# Nanobody mutations at a charged site on YjcQ

A surface crowded with acidic and basic side chains poses a chemical problem: a binder must displace water from charged groups, and a charge that complements one of them may repel its neighbor. The site considered here, on the YjcQ protein from Mammaliicoccus, is such a surface, and the binder is a 124-residue nanobody.

Target sequence: MNKQKLRYAMLKEINKGKIRITAEDFDIEQDDFTEQAFFLKREGYITGYSKGDNLIWFDKGITWITESGEKYLRDNSALGKSYNLAKEIRDWIK

Starting nanobody: QVQLVESVGGLVQPGDSLRLSCAASGPTVNKYRMAWFRQVPGKEREFVSHIDRDGIAFYADSVEGRFTISRDSAKRTVYLQMNTLAPEDTAAYYCAARLRGGLDRGEEDAYESWGQGTLVTVSS

Computed backbone of the complex, before any changes:
């Protein structure tokens, strides 16, 4: 699993305004999702996340992309082009 | 691989509740994500609900707040609690299972195993 691709995909899906985003959306283990969610929050790319029962996920209305997160997406435009061309995101991140 | 059997559906009145169950059998049932789809005659199957391996639920907009998907601790049975039923909910309900996660949980083609379907009729 490529961590840079995963965090890009997670941030991109948040930016699209999806109602709920979980590790399931990317066909990955919860620990990998959680690690990247902590990265995104720590770096200031998102406002926060939802948690309970050892799970982390994103809910619309709680998790918002920040201006720094938007800048991160712009600064990684090569990943963005590759992401937009990917047939299956779950395969692109692996 | 995994075999899925839905409970008997039923005929109910508007505003009633009904609970469907889906029994799954096979040695690796716990590896499957489970979903409910429904089909009105003459239309394509439409997504109703999905529950992942960690118990996180997803719903179609048309049923959000009224329907609840759950699975037991053994992960061998999946339930669909249907509250505040309306005539528009009349359909054949299908249990479905898939081995992979992904953004395509609402797509019929993402699922490799299907139940035979059970009819739910909400009188008008």
């Amino acid at each position: 699993m490529n961590k840079q691709k995963l965090r890009y995909a997670m941030l991109k899906e948040i930016n699209k305004g999806k109602i709920r985003i979980t590790a399931e959306d990317f066909d990955i283990e919860q620990d990998d999702f959680t690690e990247q969610a902590f990265f995104l929050k720590r770096e200031g790319y998102i406002t926060g996340y939802s948690k309970g029962d050892n799970l982390i996920w994103f809910d619309k209305g709680i998790t918002w992309i920040t201006e720094s997160g938007e800048k991160y997406l712009r600064d990684n435009s090569a990943l963005g082009k590759s992401y937009n061309l990917a047939k299956e995101i779950r395969d692109w991140i692996k | 691989q995994v075999q899925l059997v839905e409970s008997v559906g039923g005929l109910v009145q508007p505003g009633d509740s009904l609970r469907l169950s889906c029994a799954a059998s096979g040695p690796t049932v716990n590896k499957y994500r489970m979903a409910w789809f429904r089909q009105v005659p003459g239309k394509e199957r439409e997504f109703v609900s999905h529950i992942d391996r960690d118990g996180i639920a997803f719903y179609a907009d048309s049923v959000e707040g009224r329907f609840t998907i759950s699975r037991d601790s053994a992960k061998r049975t999946v339930y669909l609690q249907m509250n505040t039923l309306a005539p528009e909910d009349t359909a054949a309900y299908y249990c479905a299972a898939r081995l992979r996660g992904g953004l395509d949980r609402g797509e019929e083609d993402a699922y490799e195993s299907w139940g035979q379907g059970t009819l739910v009729t909400v009188s008008s």

All structures and outcomes are computed, with effects on binding assessed from models of the complex rather than measured. Numbering is sequential along each chain, not an antibody scheme. Each trial mutates the incumbent, the best design so far, and is compared with it.

## Trial 1: R33L and A57Q

The predicted effect of R33L in CDR1 together with A57Q in CDR2 is positive. Leu33 still packs against the target's Glu24 but gives up arginine's salt bridges to Glu24 and Asp27. Gln57 keeps the backbone hydrogen bond to target Arg20, which the binder's Ile56 now also touches. Neither mutation can be credited alone, and both pass into the new incumbent.

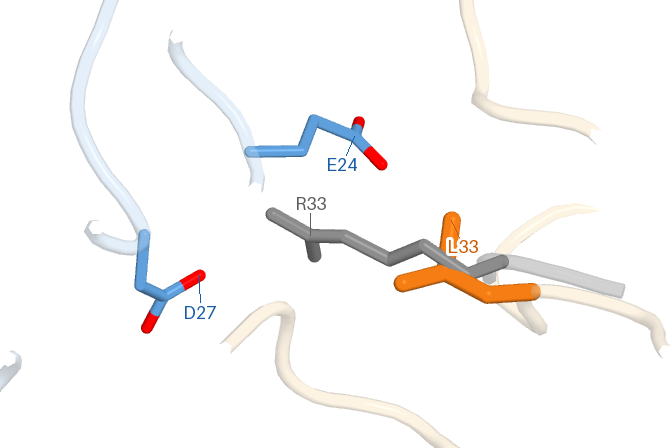
R33L beside Glu24 and Asp27, with the old side chain gray, the new one orange and target residues blue. The close-ups each come from a single predicted structure, whose polar contacts are dashed; a bond that most other predictions lack is treated as absent in the text.

## Trial 2: R100H and G101R

The calculation strongly disfavors R100H combined with G101R in CDR3, and yields no reliable complex. In the incumbent, Arg100 forms salt bridges with the target's Asp27 and Asp91, while the Gly101 backbone hydrogen-bonds to Asp27 and Arg90. Lost charge, added bulk or both could be responsible.

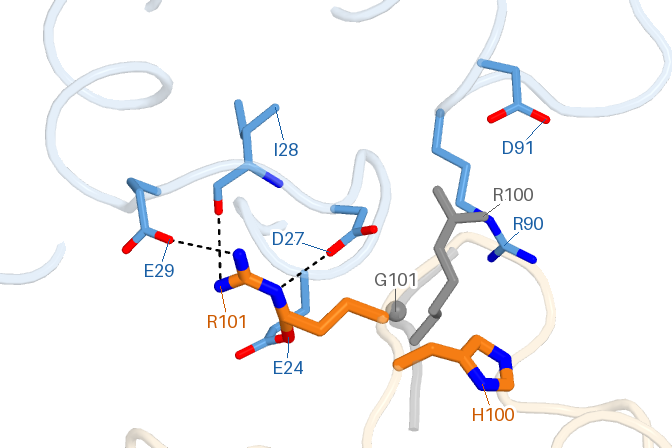
R100H and G101R near target Glu24, Asp27, Arg90 and Asp91.

## Trial 3: L103R

L103R in CDR3 has a large negative predicted effect. Leucine packs against the target's Glu13, Asp25 and Ile89. Arginine gains a salt bridge to Glu13 and hydrogen bonds to Tyr83 and the Ala86 backbone, but packs only on Ile89 and approaches the positive Lys16. The new polar contacts apparently do not repay the loss of leucine's fit.

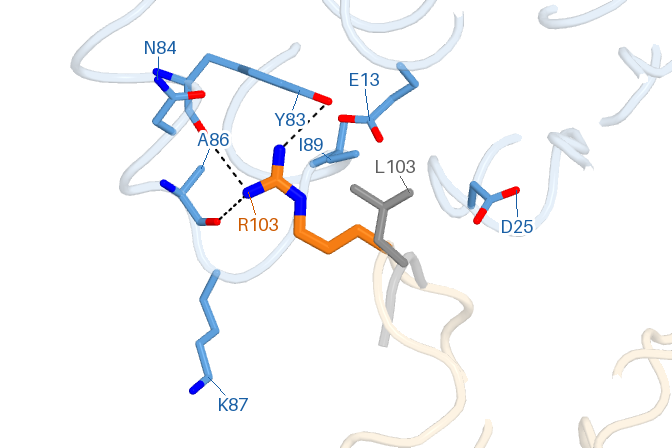
L103R among target Glu13, Asp25, Tyr83, Ala86 and Ile89.

## Trial 4: G101S

G101S is disfavored by the calculation. Serine maintains hydrogen bonding to the target's Asp27 and Arg90, packs on Glu24 and bonds to its backbone. However, the binder's Leu33 loses contact with Glu24, and its Asp54 ends up near that like charge. Even a small side chain here seems to disturb the surrounding interface.

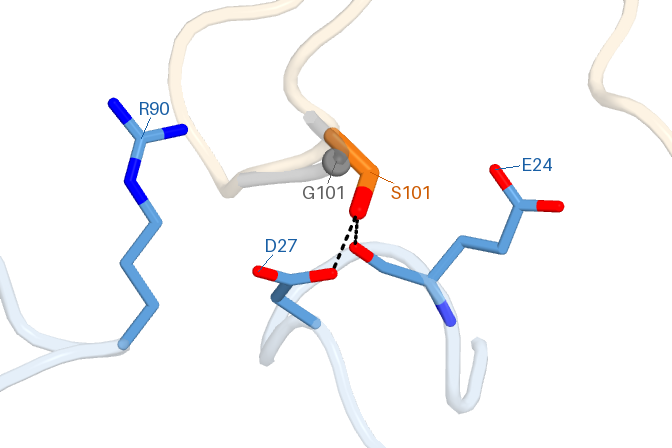
G101S with target Glu24, Asp27 and Arg90.

## Trial 5: D104P

For D104P in CDR3, the predicted effect is strongly negative. Asp104 lies close to the target's Glu88, a potential repulsion, yet the proline variant cannot be placed with confidence. Proline restricts the backbone and lacks an amide hydrogen, so it may distort the loop.

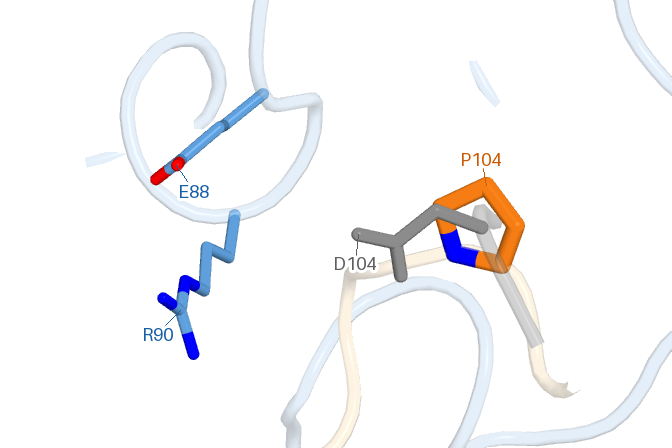
D104P near target Glu88 and Arg90.

## Trial 6: D52N

The calculation favors D52N in CDR2. Aspartate hydrogen-bonds to the target's Thr22 but presses a negative charge against Glu24. Asparagine loses that bond and keeps the packing on Glu24, so relief of repulsion probably explains the gain. Asn52 joins the incumbent.

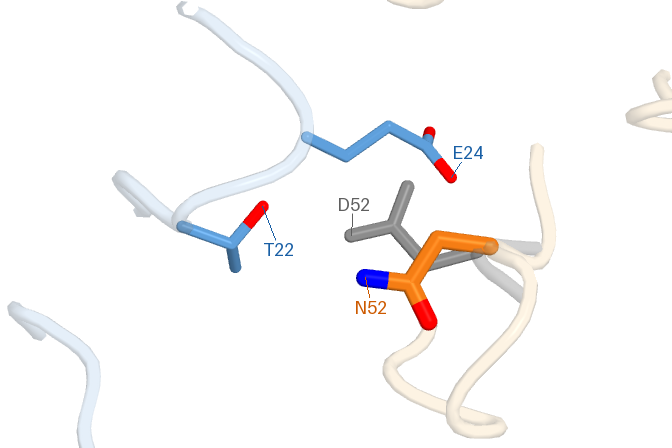
D52N beside target Thr22 and Glu24.

## Trial 7: R53G

R53G in CDR2 is heavily disfavored, with no dependable model of the complex. Arg53 hydrogen-bonds to the target's Glu24 through its backbone, which glycine could also do, so the contacts leave this unexplained. A more flexible loop is one possibility.

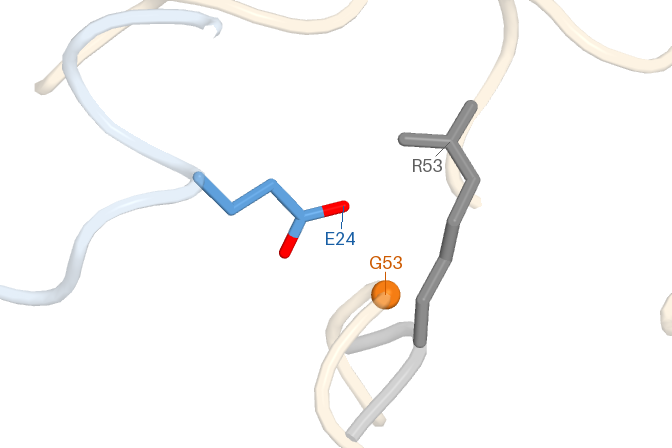
R53G next to target Glu24.

## Trial 8: L103M

The predicted effect of L103M is negative. Methionine still packs on the target's Glu13, Asp25 and Ile89 and reaches Phe26, but leucine's backbone-to-backbone hydrogen bond with Asp25 disappears. Taken with L103R, this suggests that leucine's compact, branched shape fits better than a longer, flexible chain.

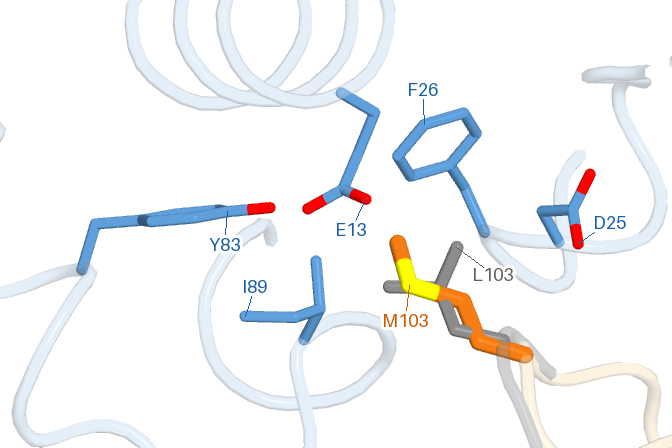
L103M among target Glu13, Asp25, Phe26 and Ile89.

## Trial 9: R98E

R98E in CDR3 is strongly disfavored by the calculation. Arg98 sits near the target's Arg90, so reversing its charge could in principle turn repulsion into attraction, but no trustworthy binding mode emerges. The contacts do not say why; the site's many acidic residues may oppose extra negative charge.

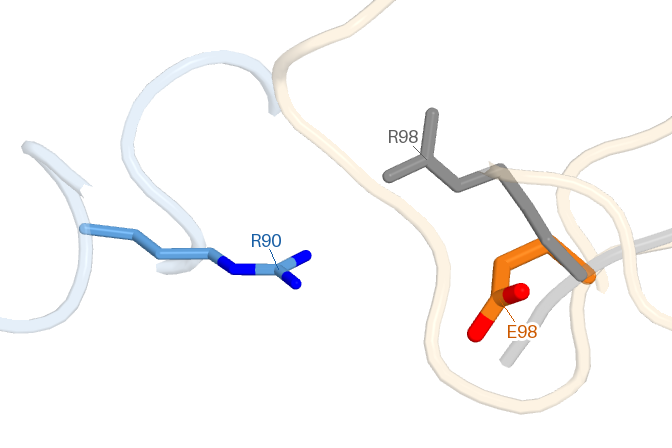
The R98E variant laid onto the earlier design's pose, with target Arg90.

## Trial 10: D54I

D54I in CDR2 carries a large negative predicted effect. Asp54 packs against the target's Leu55, seemingly a natural partner for isoleucine, yet the variant's placement is uncertain. Aspartate often stabilizes tight turns, and a β-branched replacement may alter this one.

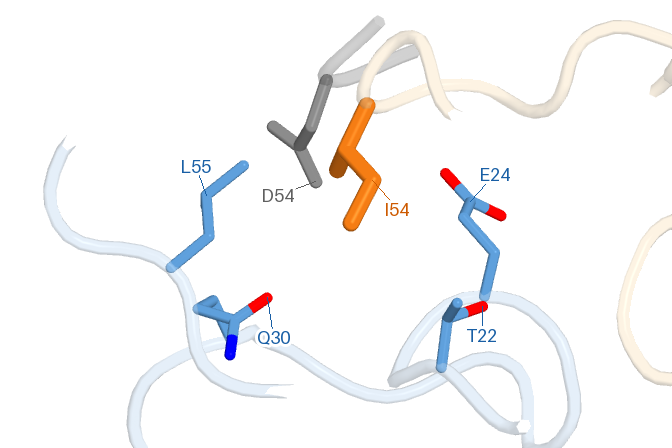
D54I near target Thr22, Glu24, Gln30 and Leu55.

## Trial 11: R100W

The calculation weighs heavily against R100W. Tryptophan packs on the target's Asp27 and Arg90 but cannot replace arginine's salt bridges to Asp27 and Asp91. Those ion pairs appear to matter more than the repulsion between Arg100 and target Arg90.

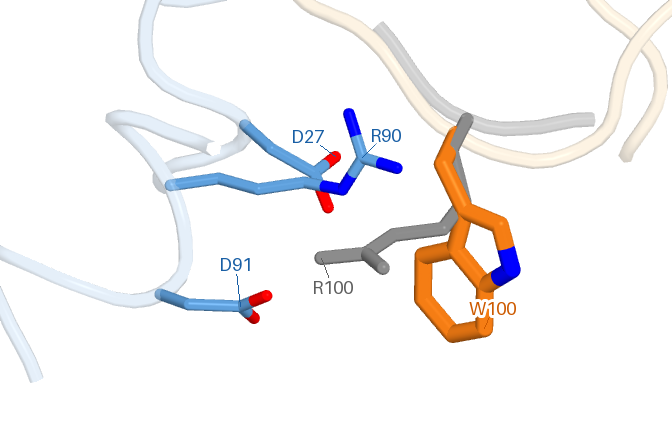
R100W with target Asp27, Arg90 and Asp91.

## Trial 12: G102R

With G102R in CDR3, the predicted effect is sharply negative and the model gives no credible complex. Gly102 makes a backbone-to-backbone hydrogen bond with the target's Glu24. So close an approach may leave no room for arginine, despite the acidic surroundings.

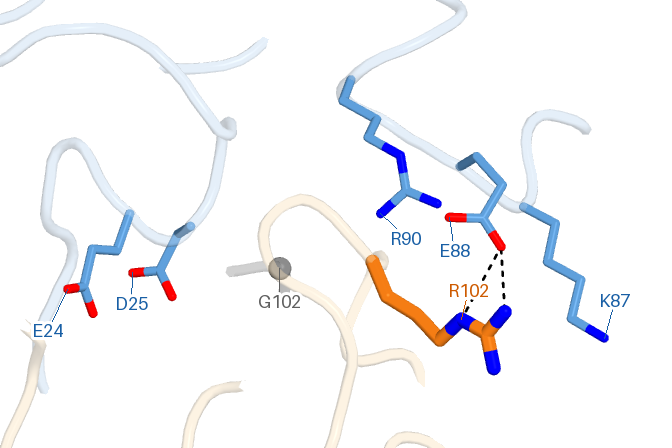
G102R near target Glu24, Asp25, Glu88 and Arg90.

## Trial 13: R100N

R100N has a negative predicted effect. The short, neutral asparagine only grazes the target's Asp27, and the salt bridges to Asp27 and Asp91 are gone. Like tryptophan, it points to a need for positive charge with enough reach.

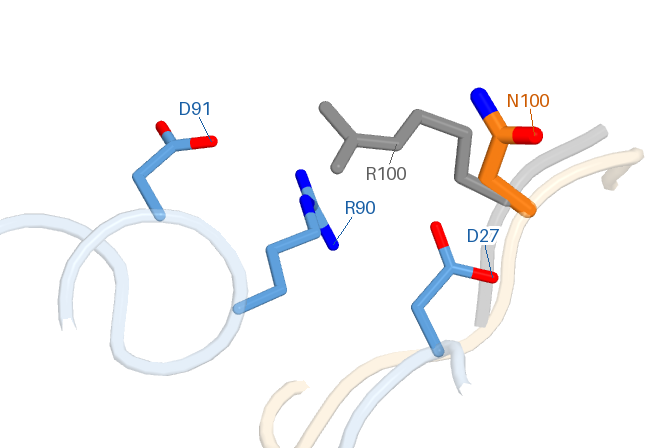
R100N with target Asp27, Arg90 and Asp91.

## Trial 14: R105D

The calculation strongly disfavors R105D in CDR3. Arginine forms a salt bridge with the target's Asp25 and a hydrogen bond to the Arg20 backbone. Aspartate pairs with Lys18 instead but faces the like charge of Asp25, and the binder's Gly101 loses its bond to Asp27. The new ion pair seems a poor trade.

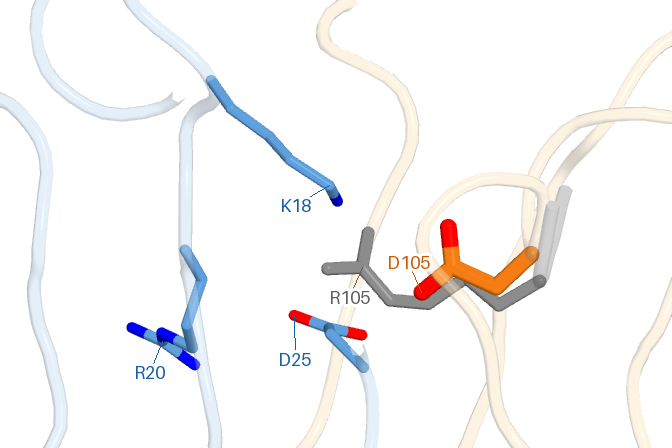
R105D near target Lys18, Arg20 and Asp25.

## Trial 15: G102P

G102P produces a large negative predicted effect, leaving the nanobody's position unresolved. Proline may be unable to adopt the conformation that lets Gly102 bond to the backbone of target Glu24. Together with G102R, this suggests a need for glycine's small size or conformational freedom.

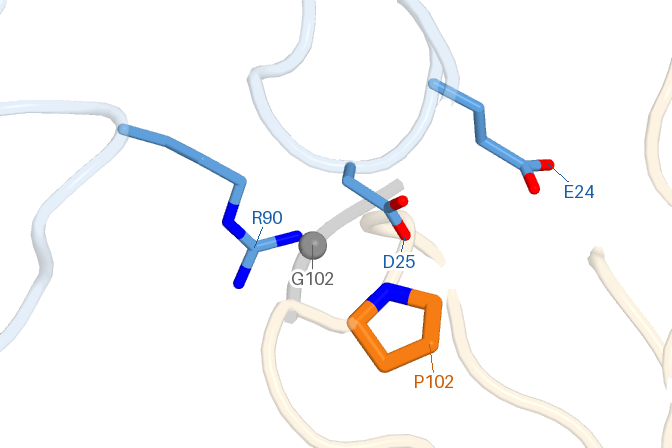
G102P near target Glu24, Asp25 and Arg90.

## Trial 16: N52T

N52T is favored by the calculation. Threonine packs on the target's Glu24 just as asparagine does, so the contacts do not explain the gain. Its compact, polar side chain may simply fit better. Thr52 is carried into the incumbent.

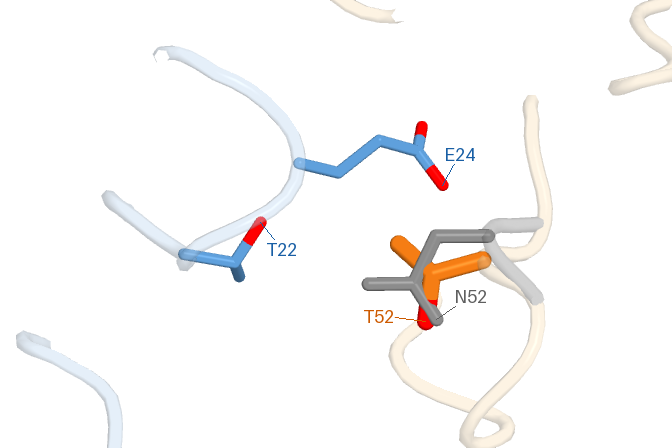
N52T beside target Thr22 and Glu24.

## Trial 17: D54R and R100K

Pairing D54R with R100K has a strongly negative predicted effect. Arg54 preserves the packing on the target's Leu55. Lys100 packs on Asp27 and Arg90 but, although positive, loses the salt bridges to Asp27 and Asp91. Arginine's broad guanidinium group may be needed to span those acids, though either mutation could account for the decline.

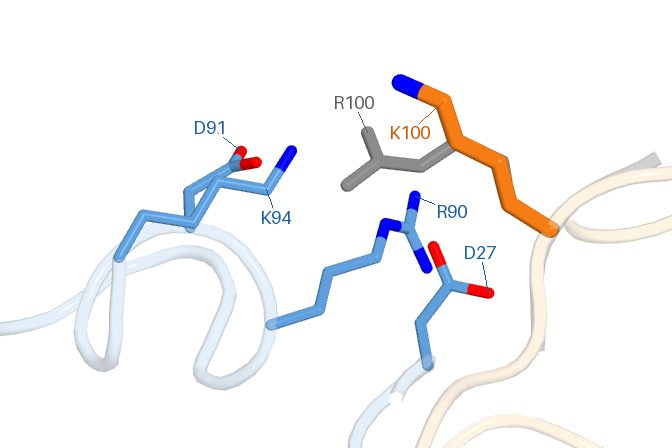
R100K with target Asp27, Arg90, Asp91 and Lys94.

## Trial 18: T52V

T52V is heavily disfavored by the calculation. Valine packs on the target's Glu24 as threonine does, and the binder's Arg105 gains a hydrogen bond to the Arg20 backbone, so no lost contact explains the result. Valine swaps threonine's hydroxyl for a methyl group, suggesting that polarity matters beside this carboxylate.

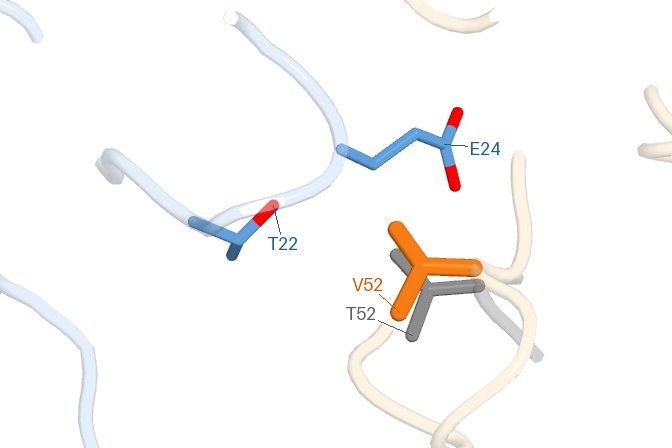
T52V beside target Thr22 and Glu24.

## The resulting design

The best design overall comes from trial 16 and carries R33L, D52T and A57Q. Its interface is modelled with confidence, and the calculation strongly favors it over the starting nanobody.

Final nanobody: QVQLVESVGGLVQPGDSLRLSCAASGPTVNKYLMAWFRQVPGKEREFVSHITRDGIQFYADSVEGRFTISRDSAKRTVYLQMNTLAPEDTAAYYCAARLRGGLDRGEEDAYESWGQGTLVTVSS

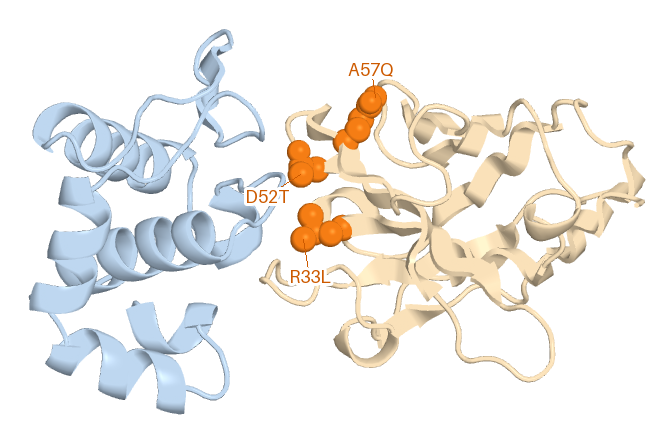
The whole final complex, with the target pale blue, the binder pale orange and side chains that differ from the start as orange spheres.

## What the target wants from a binder

The predictions favor keeping CDR3 intact: arginine at 100 for the target's Asp27 and Asp91, glycines at 101 and 102 for close backbone hydrogen bonds, leucine at 103 against Glu13, Asp25 and Ile89, and arginine at 105 for Asp25.

Beside target Glu24, they favor a small, neutral, polar residue at binder position 52, with threonine the best of those tried. The binder's His50 also hydrogen-bonds to Glu24, while its Ile56 and Phe58 pack on Arg20 and Thr22, though these positions are untested. Leu33 and Gln57 are supported only as a pair.

The predictions argue against side chains at the two glycines, proline at 102 or 104, acids at 52, 98 or 105, glycine at 53 and isoleucine at 54. Added contacts appear to be no gain when they cost the existing packing, backbone bonds or salt bridges.